Binder mutations against an ArnR1-like winged helix-turn-helix protein

The target, from an ArnR1-like winged helix-turn-helix domain-containing protein of Cyanophyceae: MQFTRKTLSRAKRAITCGPFTLKALRIMRVSSIDLTDISGDRGYQNAYTHSPVAELKAEKYLLWLIQVGVLRREVDGQGLTDSFRLTPLGRQLLDLWQTTQTLPKASMATRLKNLFSRAFTLSFYFQ

The starting design, a 77-residue minibinder: DDDDDDDMSPDELIRRFEALLQVLKEYSERVRRLRRRRRRAAPEDEPDGSPPGPDAQYEDLIEEVRQLKRELERRLQ

Backbone model:
Amino acid sequence: MQFTRKTLSRAKRAITCGPFTLKALRIMRVSSIDLTDISGDRGYQNAYTHSPVAELKAEKYLLWLIQVGVLRREVDGQGLTDSFRLTPLGRQLLDLWQTTQTLPKASMATRLKNLFSRAFTLSFYFQ
Amino acid sequence: DDDDDDDMSPDELIRRFEALLQVLKEYSERVRRLRRRRRRAAPEDEPDGSPPGPDAQYEDLIEEVRQLKRELERRLQ
Repeated sequence: MQFTRKTLSRAKRAITCGPFTLKALRIMRVSSIDLTDISGDRGYQNAYTHSPVAELKAEKYLLWLIQVGVLRREVDGQGLTDSFRLTPLGRQLLDLWQTTQTLPKASMATRLKNLFSRAFTLSFYFQ
Repeated sequence: DDDDDDDMSPDELIRRFEALLQVLKEYSERVRRLRRRRRRAAPEDEPDGSPPGPDAQYEDLIEEVRQLKRELERRLQ
């Protein structure tokens, strides 16, 4: 599947600015991770986050990763779950980091651009 | 757009942080005004408590922007 450069850049910034590790992304490529396993002390103990991240904060950022197209919720017979998995976009971005141990550190400019994207996306919903 | 490696000056970064804060504050206040109007129009349908609404998401972003701006200012000292 082909994605525009803008779509890839926005998603790449979202990944590098977030609290989730490359390990978490690699696991979500082949399976799903439940919210409780990727947040709190457990998320840190699993090496899915760089430090403990409160469940609500982790969920908000997972939702941002869904909005930019990196993740989707896993679906079962009861509907949407609290488990998350990579999309084709997420897999393509993960290929950029196949040989690295960690995600690259986001610059201040990248972090600012990510915040602008989050703000504009939020404002669109309240028009 | 894919020039994410551009080097903004510290002054330009600060100006953009301040612009973002202003936009977020305006949208947060707009959301609060809409909630007050809805409560006045249909007070029986509103819970007595003030639960977190859409404006809470703006407040979270405002705090993140403030923290990042403080980090930048610290680095410039």

The site was mostly helical. Target Met108, Ala109, Leu112, Leu115, Phe116, Ala119, Leu122 and Phe126 formed a nonpolar strip, bordered by Lys60, Arg111 and Arg118, and the binder laid its second and third helices along it. Every structure and outcome here was computed, and none was measured.

L61K+E71L was predicted to leave the design a far weaker binder. Binder Leu61 had rested against target Arg118 and Ala119, and binder Glu71 had formed a salt bridge with target Arg111. The variant could not be placed reliably, but a lysine beside an arginine and the removal of an ion pair were both plausible costs.

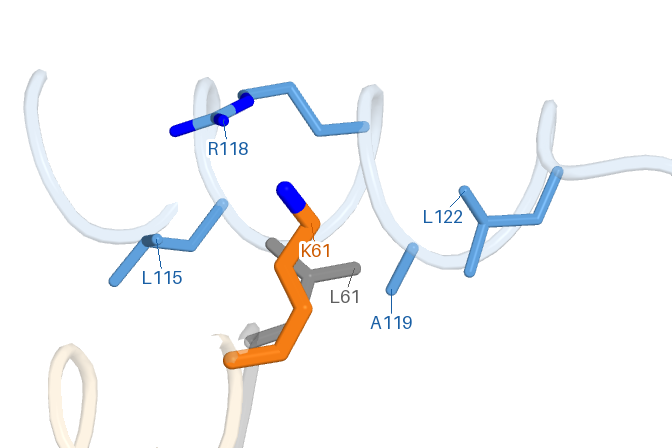
L61K near target Arg118 and Ala119, with the old side chain gray, the new one orange and target residues blue. Only one of the repeated predictions is pictured each time, with dashes for its possible hydrogen bonds; some don't hold up in repeat predictions, and the text doesn't count them.

D2A+L24N+L72E made the modelled binding much worse, with no dependable arrangement of the complex. Binder Asp2 had only grazed target Ser9, whereas Leu24 and Leu72 had covered target Ala119 and Met108. Putting polar groups against those nonpolar partners was the likelier problem.

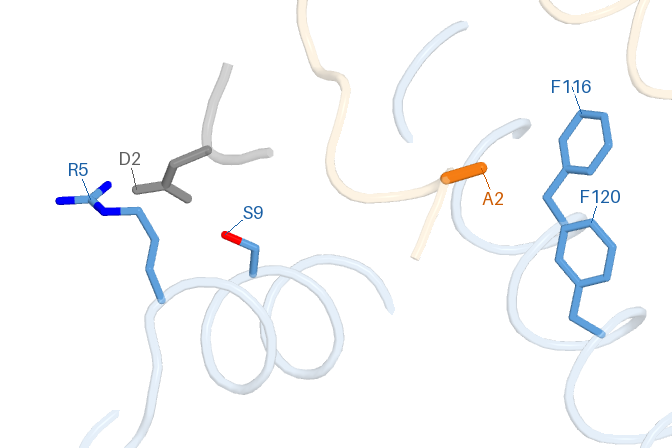
D2A near target Arg5 and Ser9, with the variant overlaid on the earlier design's pose.

The D3H+L13Y variant's affinity was estimated to be far below that of the starting design. Binder position 3 made no lasting contact with either side chain. Tyr13 kept the leucine's contacts with target Met108 and Ala109 and added Leu112, so the contacts did not explain the drop.

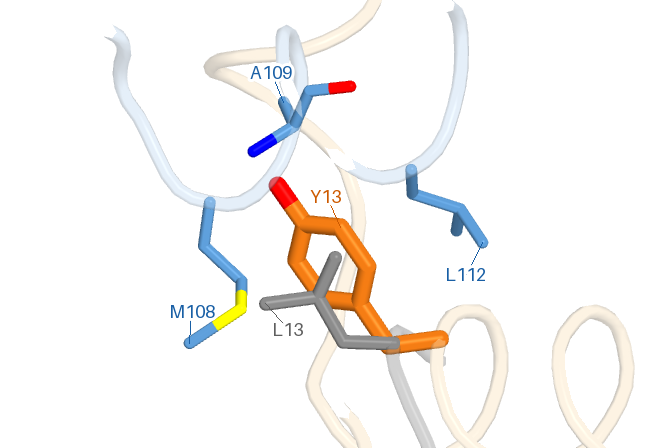
L13Y beside target Met108, Ala109 and Leu112.

Checked in silico, R16I+R75M looked like a large downgrade. Binder Ile16 lay against target Leu112, as the arginine had. Met75 removed a positive charge near target Arg111 but only brushed Met108, on which Arg75 had packed. That loss may have mattered, although new contacts appeared elsewhere, including a salt bridge from binder Asp2 to target Lys12.

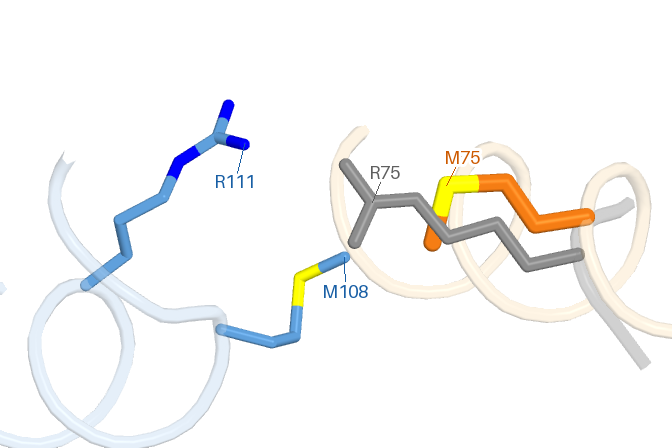
R75M beside target Met108 and Arg111.

Y58D+L68V left a weaker binder in the prediction. Binder Tyr58 had packed against target Leu122 and hydrogen-bonded to the backbone of Ser123, while Asp58 hardly reached Leu122. The shorter Val68 kept target Arg111 but lost Met108, and binder Gln57 also left Leu122. Thinner nonpolar coverage at both ends of the strip was a possible cause.

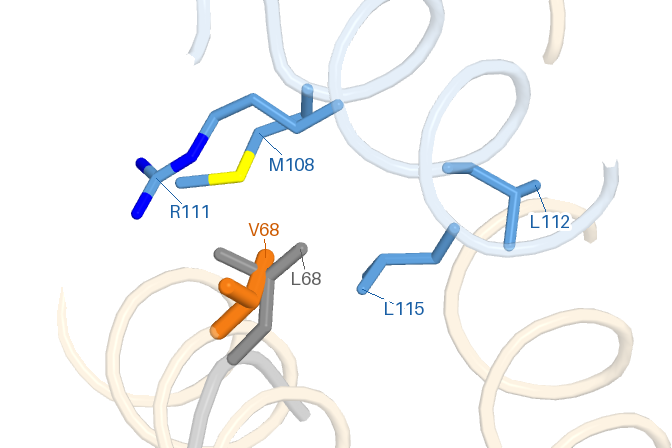
L68V near target Met108 and Arg111.

L20W+V31M+L68I made the design bind much worse by computation, and its placement became uncertain. Binder Leu20 had sat against target Leu115 and Phe116, and Leu68 against Met108 and Arg111, while Val31 had no regular partner. The bulky tryptophan or the differently branched isoleucine may have fitted poorly.

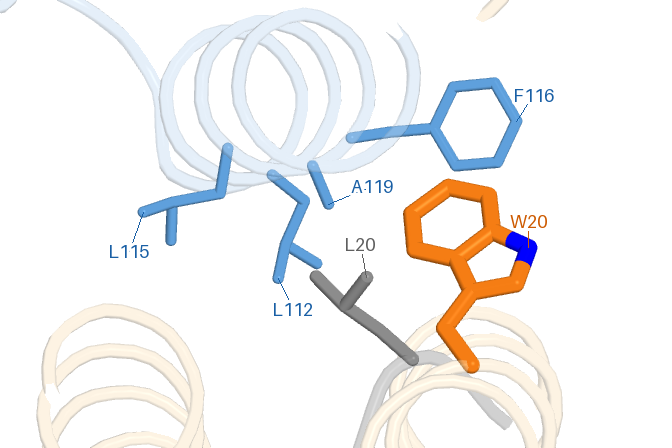
L20W among target Leu112, Leu115, Phe116 and Ala119.

For F17M+L20D+Q57D, estimated affinity was far lower than for the starting design. Binder Met17 retained the contact with target Leu112. Asp20 kept Phe116 but lost Leu115, and Asp57 traded packing on Leu122 for a salt bridge with target Lys60. A carboxylate on a nonpolar surface must shed water without gaining a partner, which may have made Asp20 costly.

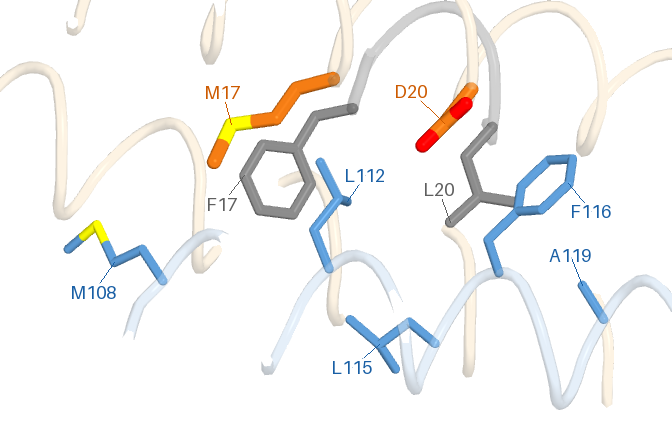
L20D and F17M near target Leu112, Leu115 and Phe116.

R16W+Y27W looked like an upgrade in silico and became the best design so far. Binder Trp16 kept the arginine's contact with target Leu112 and added Phe116, while Trp27 rested on Ser123 as the tyrosine had. Broader nonpolar faces, or the loss of a positive charge near a basic target, may have helped, but the two mutations were not tested separately.

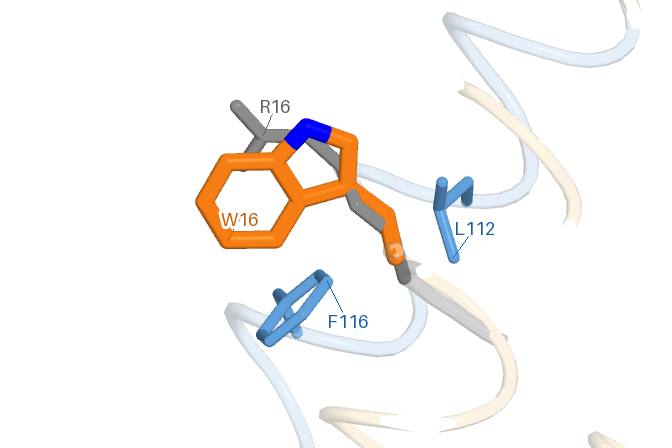
R16W beside target Leu112 and Phe116.

On this new background, L13M+R30Q+V65L was expected to leave a much weaker binder. Binder Met13 held target Met108 but lost Ala109, Leu65 stayed on target Leu115, and position 30 had no persistent contact before or after. A salt bridge from binder Asp2 to target Arg5 also disappeared. These modest changes only partly explained so large a fall.

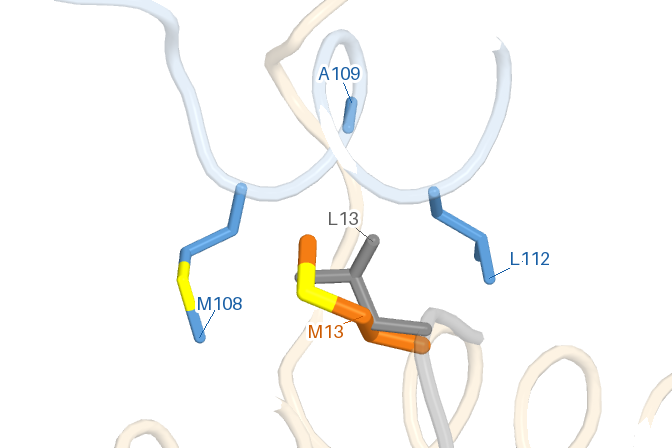
L13M beside target Met108, Ala109 and Leu112.

D6P+L13D+L61F made predicted binding far worse and gave no trustworthy complex. Binder Asp6 had hydrogen-bonded to target Ser107, which a proline side chain cannot do. Asp13 brought charge to the position facing target Met108 and Ala109, and Phe61 brought a rigid ring to the one facing Arg118 and Ala119. Any of these could have disturbed the fit.

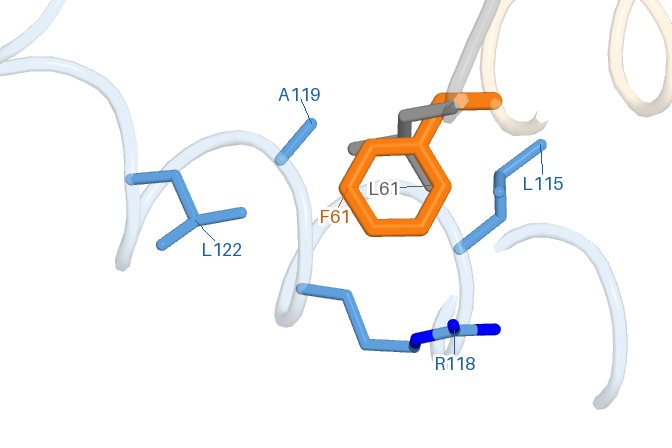
L61F near target Leu115, Arg118, Ala119 and Leu122.

The affinity of Y58F+L61V+E64D was estimated to be far below that of the best design so far. Binder Phe58 lost the hydrogen bond to the backbone of target Ser123 but packed on Leu122, Ser123 and Phe126. Asp64 preserved the salt bridge with target Arg118, while Val61 no longer reached Ala119. Leucine's shape may have mattered at 61, since variants with a larger or a smaller nonpolar residue both suffered.

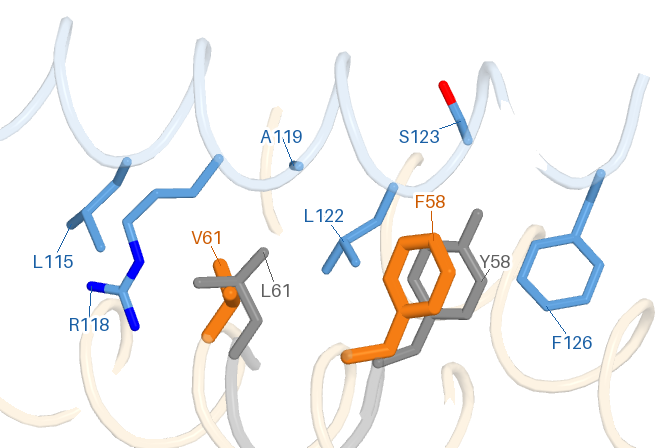
Y58F and L61V near target Arg118, Ala119, Leu122, Ser123 and Phe126.

When modelled, D2E+Q57I+R75L looked like a downgrade. Binder Glu2 kept the salt bridge with target Arg5 and added packing there, and Ile57 stayed against Leu122. Leu75 removed a positive charge near target Lys105 and Arg111 but, like Met75 earlier, scarcely touched Met108. The arginine's packing may have been worth more than its repulsion cost.

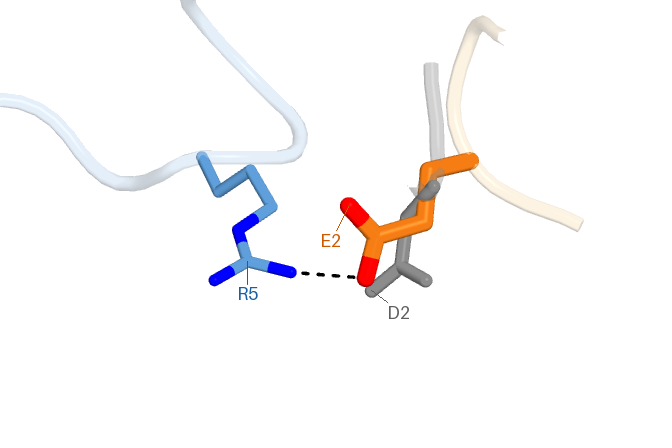
D2E beside target Arg5.

L13A+L20F+E71D left a far weaker binder by prediction. Binder Ala13 lost target Ala109, and the shorter Asp71 no longer paired with Arg111. Phe20 added target Ala119 to Leu115 and Phe116, but binder Leu24 lost Ala119 and Leu68 lost Met108. Fresh contacts from binder Asp7 and Met8 apparently did not compensate.

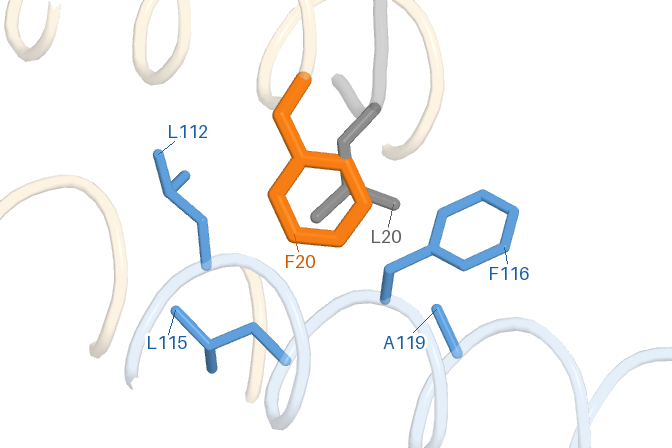
L20F among target Leu112, Leu115, Phe116 and Ala119.

L20V+E64Y made computed binding much worse, and no reliable pose emerged. Binder Val20 offered less reach toward target Leu115 and Phe116, and Tyr64 lacked the charge that had paired with target Arg118. Variants with larger, smaller and charged residues at 20 had all fared badly, suggesting a close fit for leucine, though each carried other mutations.

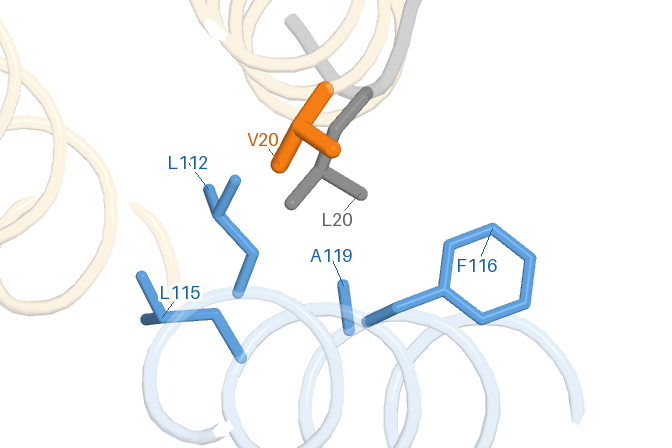
L20V among target Leu112, Leu115, Phe116 and Ala119.

The W16G+P54V+Y58V variant's affinity was estimated to be higher than that of the best design so far, which it replaced. Binder Gly16 made only glancing contact with target Leu112 and Phe116, where the tryptophan had packed. Val54 added target Tyr125 to the proline's contact with Phe126, and Val58 kept Phe126 while giving up Leu122 and the Ser123 hydrogen bond. Elsewhere, binder Trp27 gained Phe126 and Met8 gained Leu112, while Leu24 lost Ala119 and Asp2 lost Arg5. Better enclosure of the target's two aromatic rings may have outweighed the losses.

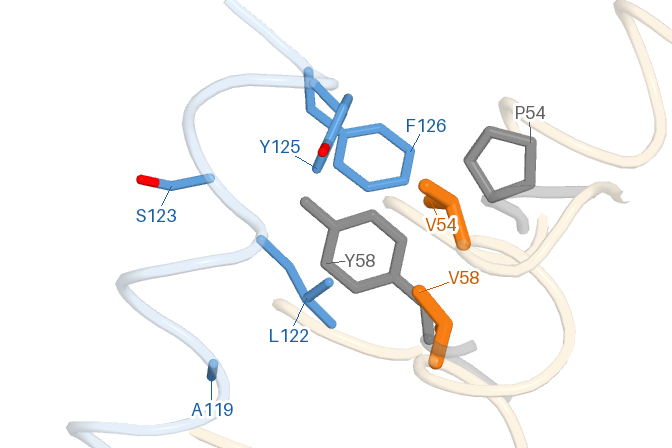
Y58V and P54V near target Leu122, Ser123, Tyr125 and Phe126.

Built on that design, L13Y+F17W+E71K looked like a large downgrade in silico. Binder Tyr13 kept target Met108 and Ala109 and added a hydrogen bond to the Ala109 backbone, and Trp17 reached Leu115 as well as Leu112. Lys71 lost both the glutamate's salt bridge with target Arg111 and its packing on Met108. The charge reversal was a plausible cause, but Tyr13 had also appeared in a much weaker variant without it.

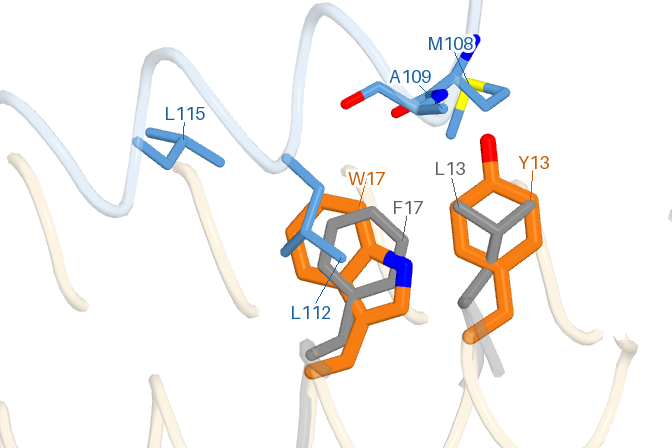
L13Y and F17W near target Met108, Ala109, Leu112 and Leu115.

The best design overall carried R16G+Y27W+P54V+Y58V relative to the start. It was predicted to bind better than the starting design, and its interface was modelled with confidence.

The final sequence: DDDDDDDMSPDELIRGFEALLQVLKEWSERVRRLRRRRRRAAPEDEPDGSPPGVDAQVEDLIEEVRQLKRELERRLQ

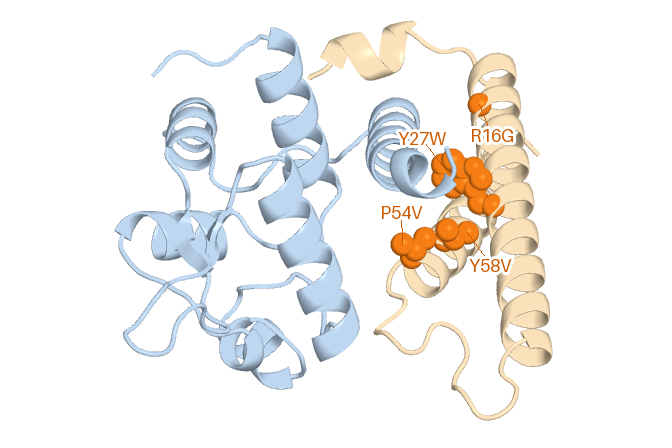
The final complex, with the target pale blue, the binder pale orange and side chains that differ from the start as orange spheres.

Since mutations always came in groups, preferences at single positions remained inferences. Along the strip, the predictions favored leucine at binder position 13 against target Met108 and Ala109, at 20 against Leu115 and Phe116, and at 61 against Arg118 and Ala119. Binder Phe17, Val65, Leu68 and Leu72 completed this nonpolar core. At the border they favored acidic residues, with binder Glu64 and Glu71 facing target Arg118 and Arg111, and Asp60 facing Lys60.

The room for change lay mainly around target Tyr125 and Phe126, where the favored design gathered binder Trp27, Val54 and Val58, with Arg30 and Val31 also meeting Phe126. Binder position 16 accepted both tryptophan and glycine. The predictions argued against polar or charged residues on the nonpolar strip, against resizing the core leucines, and against shortening, neutralizing or reversing the glutamates that faced the target's arginines.